# Designing a nanobody against an SRPBCC family protein

The target is an SRPBCC family protein from the bacterial family Comamonadaceae, and the sequence here may be one domain of it. Its site combines helices, strand edges and loops.

Target sequence: MFTVSCVEDMRCSPLAAFGYAGDYANDSAWRRGVLSMAYESGGPVAPGARTREIFRVMGLRTVILAEVTDYTPGRTAFRTVSGPVRCDGSREFCAGPLGTRFTYTLNVRDTGPFRPLEPLISFLLARQVPADLRRLKLRLEAGL

Starting nanobody: EVQLVESGGGLVQAGGSLRLSCVASGITFNYFQIAWYRQPPGNERDWVATIRVIGTDYADSVKGRFTVSRDNAKNTLYLQMNSLEPEDTATYYCWDQVLLIWGQGTLVTVSS

Folding the sequences together gives this model.
Amino acid sequence: MFTVSCVEDMRCSPLAAFGYAGDYANDSAWRRGVLSMAYESGGPVAPGARTREIFRVMGLRTVILAEVTDYTPGRTAFRTVSGPVRCDGSREFCAGPLGTRFTYTLNVRDTGPFRPLEPLISFLLARQVPADLRRLKLRLEAGL
Amino acid sequence: EVQLVESGGGLVQAGGSLRLSCVASGITFNYFQIAWYRQPPGNERDWVATIRVIGTDYADSVKGRFTVSRDNAKNTLYLQMNSLEPEDTATYYCWDQVLLIWGQGTLVTVSS
Repeated sequence: MFTVSCVEDMRCSPLAAFGYAGDYANDSAWRRGVLSMAYESGGPVAPGARTREIFRVMGLRTVILAEVTDYTPGRTAFRTVSGPVRCDGSREFCAGPLGTRFTYTLNVRDTGPFRPLEPLISFLLARQVPADLRRLKLRLEAGL
Repeated sequence: EVQLVESGGGLVQAGGSLRLSCVASGITFNYFQIAWYRQPPGNERDWVATIRVIGTDYADSVKGRFTVSRDNAKNTLYLQMNSLEPEDTATYYCWDQVLLIWGQGTLVTVSS
């Protein structure tokens, strides 16, 4: 098991950043590999809401189901319900030097059948997560 | 203080149209997800539509008949309701998903 945590300072208000990146349905716009992300109930974000993510890695499509575990002003968190790996994560949006300080945390609890590859997975995520946050930053700073 | 105020409700005959407004004060809509909910008499609030920073989503029961739009200069969210049915009778609320606040509601009555 391992954790990836990344901080990104962005030139936008914390409320604007939270409104965009706190809504999981927008994830396909800034997280590489996410082909689609939608709420199963069709409603807005709330604790207990379930997301269905279609993710592609190396040409393979996989379905990840997650549940929102926390949704309060400036913070949201989730845990996986179904998928190839078990993880949980959080997104925190605070005032920062450029406007917003965004803290993205991903806890990978069990890589299941991929446990022998965990060092490689950790290395790849440690590179991909900062790149995803930079894409988010560029979108938010451009006014979307 | 941030407030959401709905207006434009009223009595309309089946097949008719109505446009609801949700005016925000103290906040700019450009960066916030806002939703429309409705509460039919004697029932719980149901989700109707969500305008996101990018894109919109609709409940199946209103797709093709209702349209959400926004005017950021006026901090106003609109719900255009066409082809109204008696089942659309409800108090309509707007809800700010970022601030977790509700408006006070506007009543829509659709007569046969």

Residues are numbered sequentially along each chain, without an antibody numbering scheme. Every structure and binding effect described here comes from computation, not measurement.

At the start, the binder's CDR1 loop meets target L15, A16 and D23, CDR2 meets Y20, D23 and Y39, and CDR3 reaches L15, P44, V45 and Y71 to P73. Binder framework residues Y37 and W47 lie along the target loop from G42 to P44. Each mutant of the binder is compared with the parent, the best design up to that point.

## The CDR loops and the target's glycine-proline loop

Are Y31S, R52F and L99Y together predicted to help binding, hinder it, or neither?

They are a large hindrance, and the mutant cannot be placed reliably on the target. In the parent, binder Y31 rests on target A16, L99 on target L15, and R52 forms a salt bridge with target D23 while touching Y39. Phenylalanine cannot make that bridge, but no single mutation can be blamed.

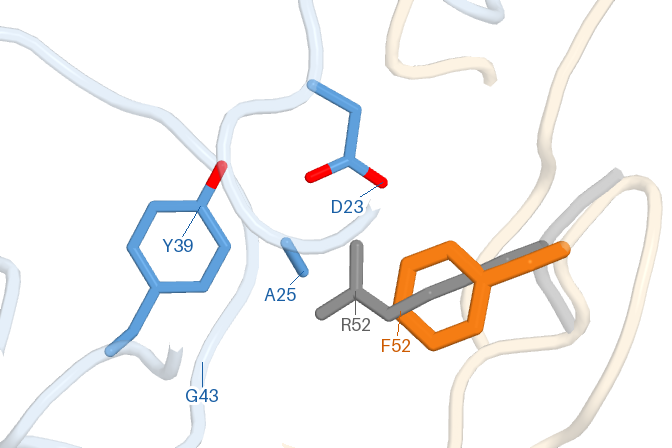
R52F laid onto the parent's pose near target D23, A25 and Y39, with the old side chain gray, the new one orange and target residues blue. In every panel, a dashed line is a polar contact in that particular model; the description keeps to bonds found in a majority of the models.

How does Q97N in CDR3 alter the modelled interaction?

It enhances it greatly, and this mutant becomes the parent. Binder Q97 lies against target P44, V45 and Y71, hydrogen bonding to the V45 backbone and, through its own backbone, to Y71. Asparagine keeps the latter bond and adds side-chain bonds to Y71 and the backbone of target G19. Binder Y31 also gains contact with target G143 and L144. The shorter amide may let the binder settle more closely.

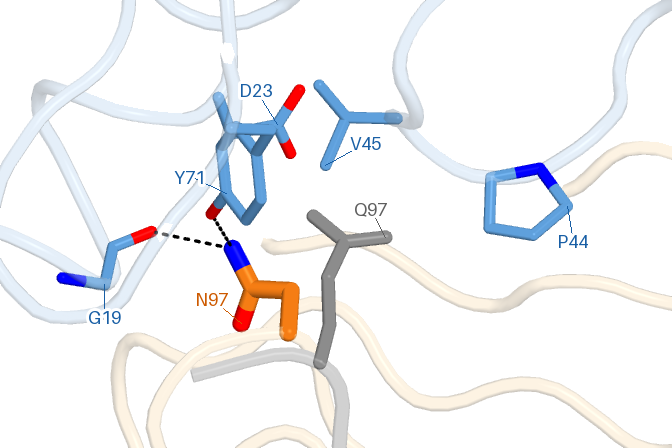
Q97N with target G19, P44, V45 and Y71.

Is T50S in CDR2 expected to improve or spoil binding?

It seems to do neither, so the parent stays. Binder T50 only grazes target G42 to P44, and serine grazes P44 alone. Binder R52 regains its salt bridge with target D23, while binder Q33 loses contact with that residue. The missing methyl group apparently matters little.

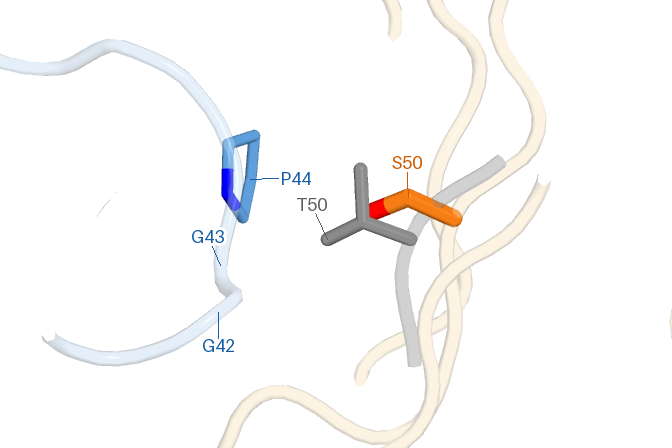
T50S beside target G42, G43 and P44.

What is the predicted verdict on R52K?

It is a large hindrance, leaving no trustworthy bound structure. In this parent, CDR2 residue R52 leans on target Y39 and hydrogen bonds to the backbone of G42 and G43. Lysine keeps the charge but lacks arginine's flat guanidinium group, which can donate hydrogen bonds in several directions. Charge alone seems insufficient.

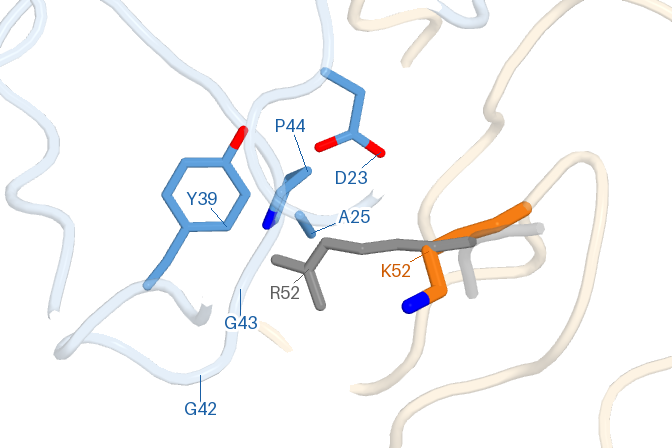
R52K with target D23, Y39, G42 and G43.

## The target's helices and C-terminal end

How does V98F in CDR3 change the computed interaction?

It diminishes it greatly. Binder V98 nestles against target L15 and F18, whereas phenylalanine meets target P73. The binder moves, and its Y31 leaves target G143 and L144 for L15. The ring is probably too bulky for the space valine fills.

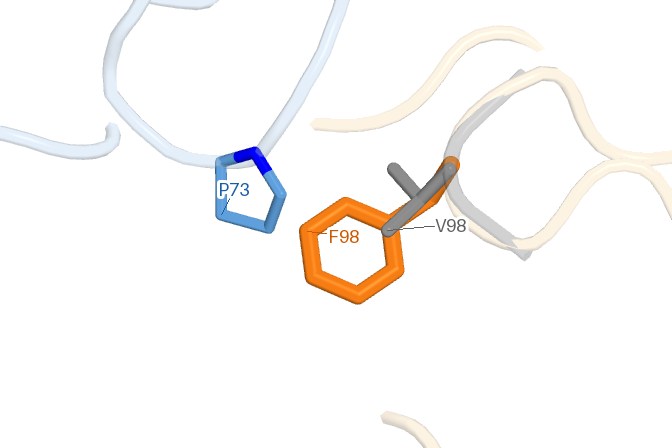
V98F near target P73, with the parent laid onto the mutant's pose.

Does Y31E in CDR1 tend to improve or spoil predicted binding?

It tends to spoil it. Binder Y31 covers target A16, Y20, L140, G143 and L144 and hydrogen bonds to the G143 backbone. Glutamate makes no lasting contact, as might be expected of a charged group facing a largely nonpolar patch.

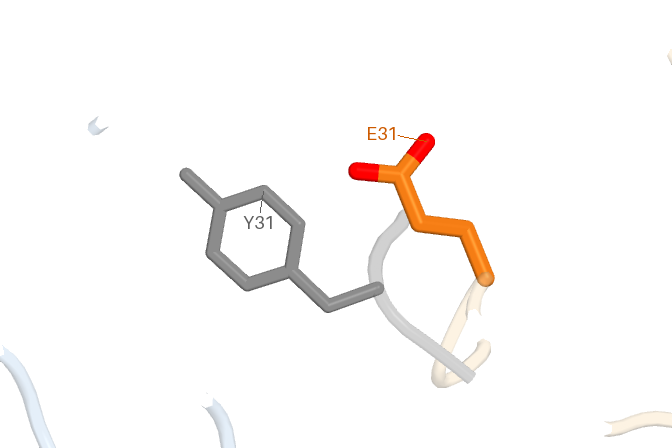
Y31E with the parent laid onto the mutant's pose, where no target residue is close enough to draw.

Is R52M a help, a hindrance or neither in the model?

It is a large hindrance, and no convincing complex forms. Methionine is long and flexible, but it cannot donate the hydrogen bonds that binder R52 gives to the backbone of target G42 and G43. As with lysine, the guanidinium group may be what is missed.

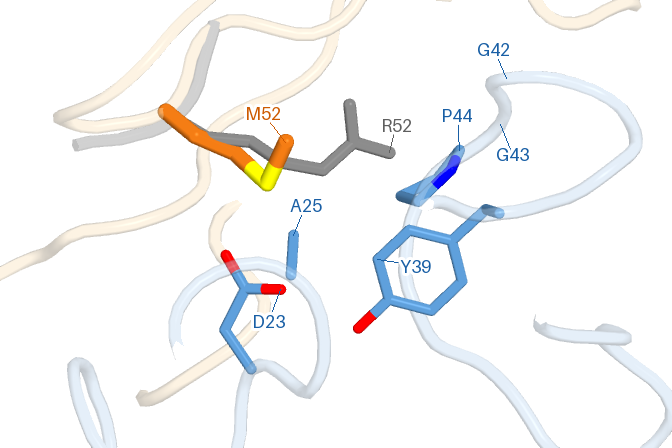
R52M laid onto the parent's pose near target D23, Y39, G42 and G43.

How do Y31F, Q33P and L100K together alter the predicted interaction?

They enhance it, and all three pass into the new parent. In CDR1, F31 still covers target A16, L140, G143 and L144. It loses tyrosine's bond to G143, but its backbone bonds to that of target Y20. Binder P33 gives up glutamine's hydrogen bonds to target D23 and V45 and sits against G19 and D23.

In CDR3, K100 only brushes target Y71, where leucine lay along Y71 to P73. Binder R52 also trades the target's G42 and G43 backbone for D23. The credit cannot be divided among these mutations.

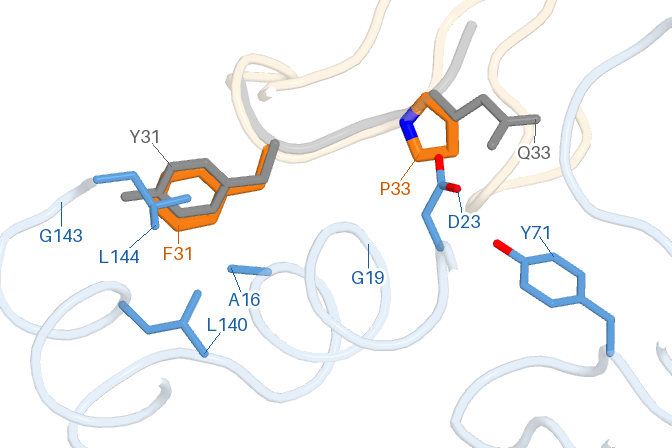
Y31F and Q33P with target A16, G19, D23, L140, G143 and L144.

Would F32L in CDR1 be expected to improve or spoil binding?

It tends to spoil it. Binder F32 rests on target L15 and G19, which leucine hardly reaches. New contacts from binder I27 and V98 to target L15 evidently do not compensate.

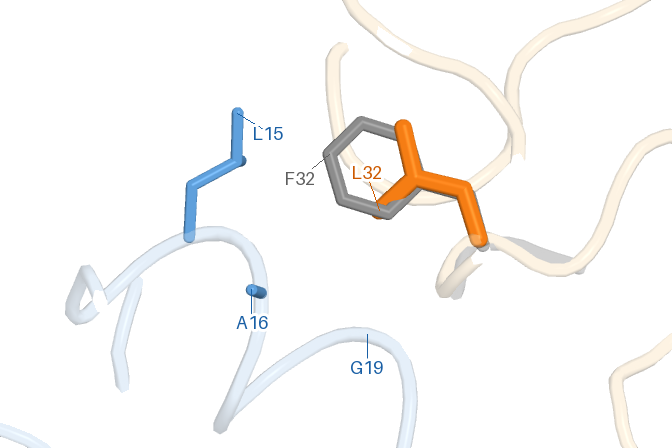
F32L beside target L15, A16 and G19.

And what is the computed verdict on F32S?

It is neither a help nor a hindrance, and the parent stays. Serine only skims target G19, and hydrogen bonds from the backbones of binder F31 and I54 to target Y20 and N26 disappear. Since serine touches even less than leucine, lost contact cannot explain why leucine fares worse.

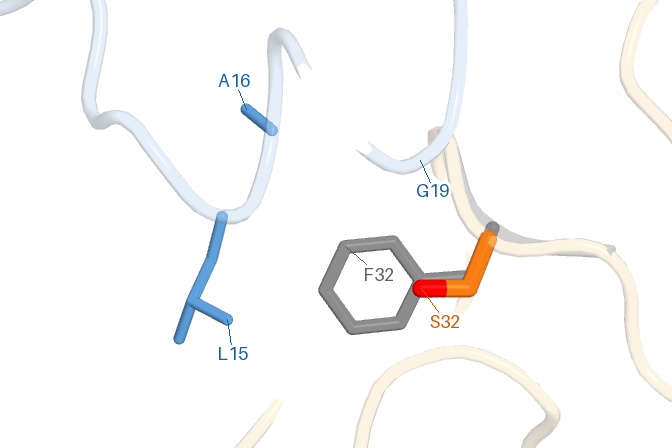
F32S beside target L15, A16 and G19.

## The rim and center of the interface

How does K100R in CDR3 alter the modelled interaction?

It diminishes it. Binder K100 lightly touches target Y71, and arginine lightly touches Y71 to P73. Binder T50 leaves target P44, and the same F31 and I54 bonds vanish. Those bonds also vanish harmlessly with F32S, so the contacts offer no clear explanation.

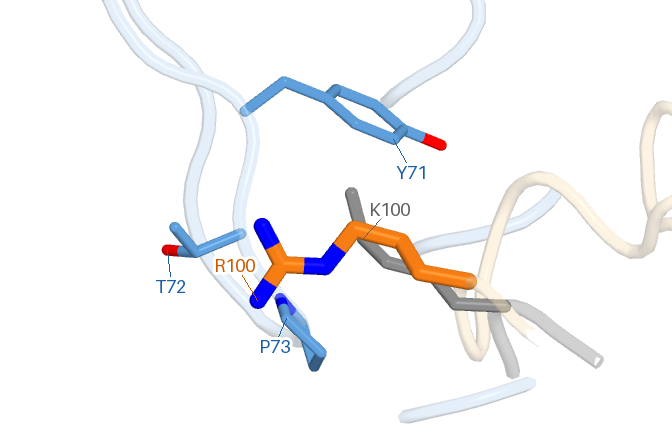
K100R next to target Y71, T72 and P73.

Are F31I, A35I and N97I together predicted to improve or spoil binding?

They spoil it badly, with no dependable placement of the binder. The mutant removes the F31 ring from the patch around target L144 and enlarges binder A35, which already touches target P44. It also removes the N97 amide, which in this parent bonds to the backbone of target V45. Any of these could contribute.

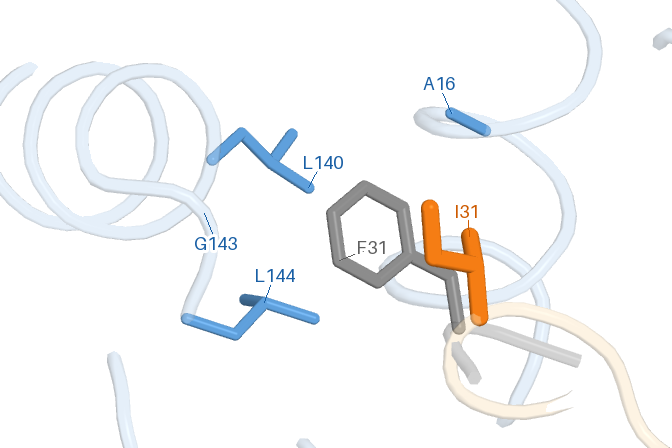
F31I with target A16, L140, G143 and L144.

Do R52M, I54S and N97I together help or hinder in the prediction?

They are a large hindrance, and the bound arrangement becomes uncertain. Binder R52 now forms a salt bridge with target D23 and touches A25 and Y39, while its CDR2 neighbor I54 rests on target N26 and A29. The mutant gives up that bridge, I54's nonpolar bulk and the N97 amide. R52M alone has a similar effect in an earlier parent, so this says little about the other two.

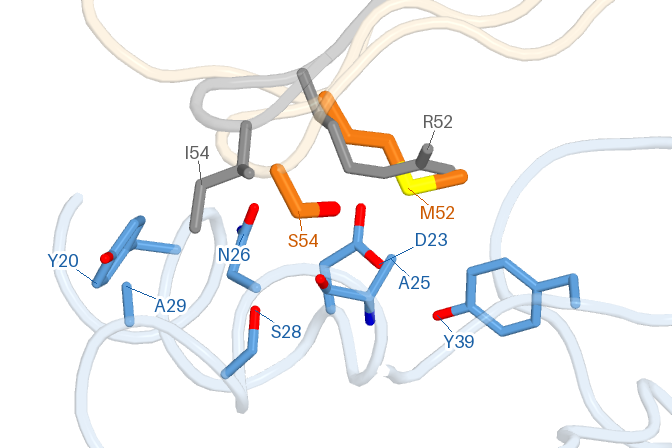
R52M and I54S laid onto the parent's pose near target D23, A25, N26, A29 and Y39.

How does V53P in CDR2 change the computed interaction?

It enhances it, and the mutation is carried forward. Binder P53 touches target Y20 and L144, just as valine does. Binder V98 gains contact with target L15, while R52 leaves target Y39 and the F31 and I54 backbone bonds drop out. The contacts do not account for the gain, though proline may hold the loop in a suitable shape.

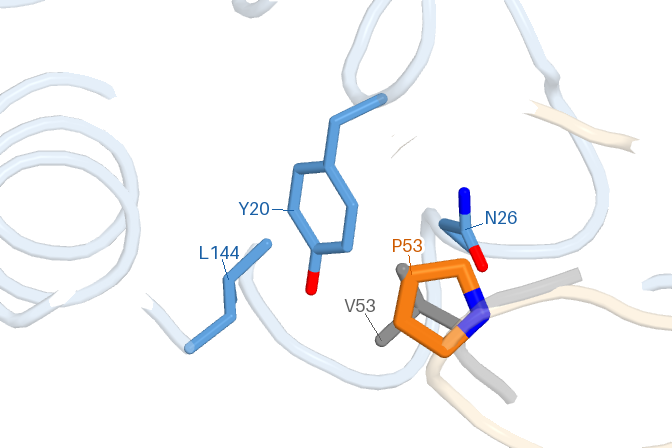
V53P with target Y20, N26 and L144.

Is P33T in CDR1 expected to improve or spoil binding?

It tends to spoil it. Binder P33 fits against target G19 and D23. Threonine hydrogen bonds to D23 and touches target P44, while binder T50 loses its contact with P44. Proline's compact, rigid ring may be worth more here than a hydrogen bond, which the earlier glutamine also offers.

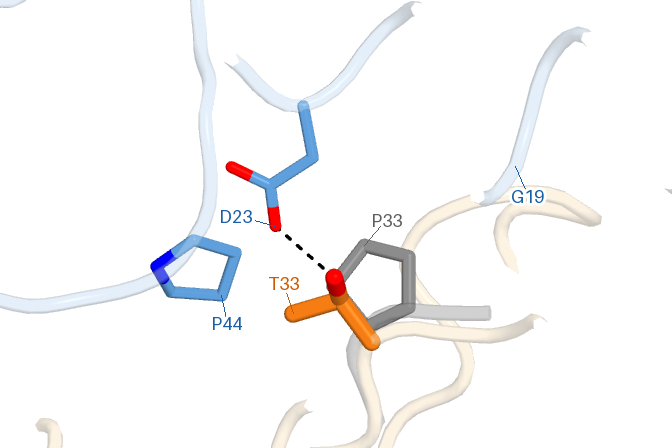
P33T with target G19, D23 and P44.

What is the predicted verdict on R52H?

It is a large hindrance, and the model finds no credible way to dock the mutant. Binder R52 lies against target A25 and pairs with D23. Histidine is shorter and mostly uncharged at neutral pH, so it probably cannot match the guanidinium group's reach and bonding.

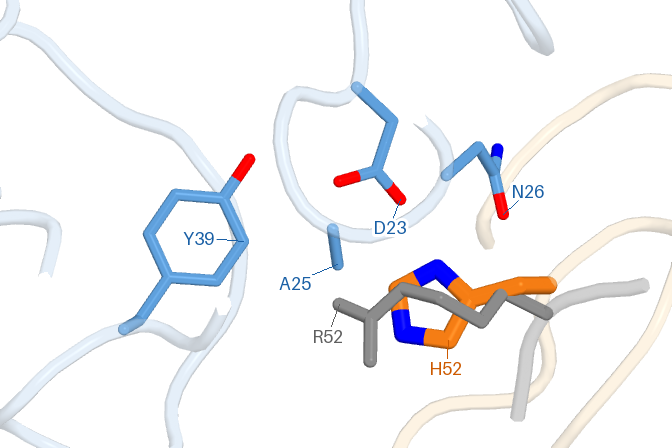
R52H with target D23, A25, N26 and Y39.

How do P33L, N97M and V98M together alter the modelled interaction?

They diminish it greatly, leaving the binder's position unresolved. Longer nonpolar side chains replace binder P33 at target G19 and D23, N97 at target P44 and V45, and V98 at target L15 and F18. Crowding and the lost amide are plausible causes, but they cannot be separated.

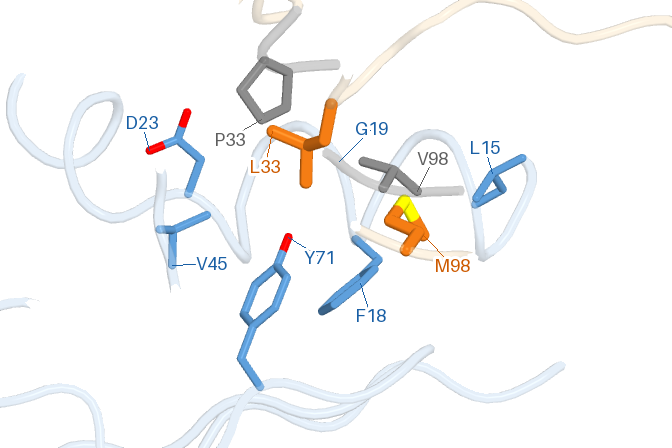
V98M and P33L with target L15, F18, G19, D23, V45 and Y71.

Does W95Y in CDR3 tend to improve or spoil predicted binding?

It seems to do neither, and is not kept. Binder W95 makes only glancing contact with target P44, and tyrosine makes none that persists. Binder K100 also loses contact with target Y71. Both contacts appear marginal.

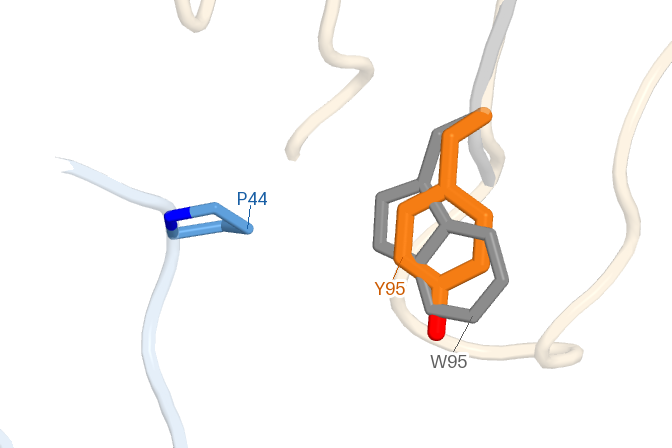
W95Y near target P44.

## The whole interface

The best design carries Y31F, Q33P, V53P, Q97N and L100K. It is predicted to bind far better than the starting nanobody, and its interface is modelled with confidence.

Final nanobody: EVQLVESGGGLVQAGGSLRLSCVASGITFNFFPIAWYRQPPGNERDWVATIRPIGTDYADSVKGRFTVSRDNAKNTLYLQMNSLEPEDTATYYCWDNVLKIWGQGTLVTVSS

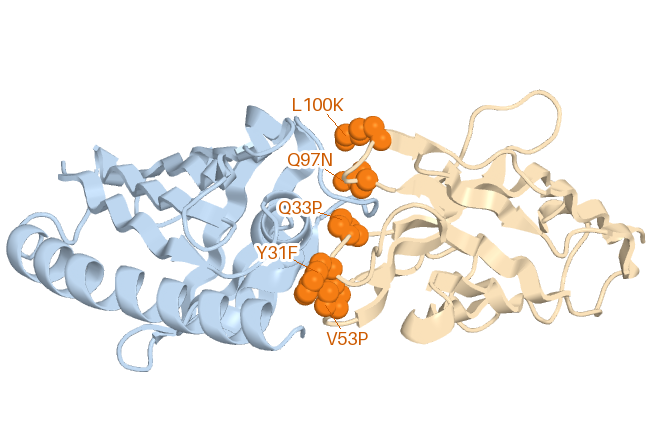
The final complex, with the target pale blue, the binder pale orange and side chains that differ from the start as orange spheres.

The predictions favor arginine at binder position 52, facing target D23, and every mutant that replaces it fares far worse, even with lysine. They favor asparagine over glutamine at 97, where it ends up bonding to the target's V45 backbone beside P44. Binder A35, Y37, W47 and T50 support the neighboring target loop from G42 to P44.

The nonpolar patches appear to want an aromatic ring at binder 31, against target A16, G143 and L144, and a compact valine at 98, against target L15 and F18. Proline is favored at binder 53, by target Y20 and L144, and at 33, by target G19 and D23.

Binder positions 50 and 95 tolerate the conservative mutations tried, and 32 tolerates serine. The predictions argue against glutamate at 31, leucine at 32, threonine at 33, phenylalanine at 98, arginine at 100 and, above all, giving up R52.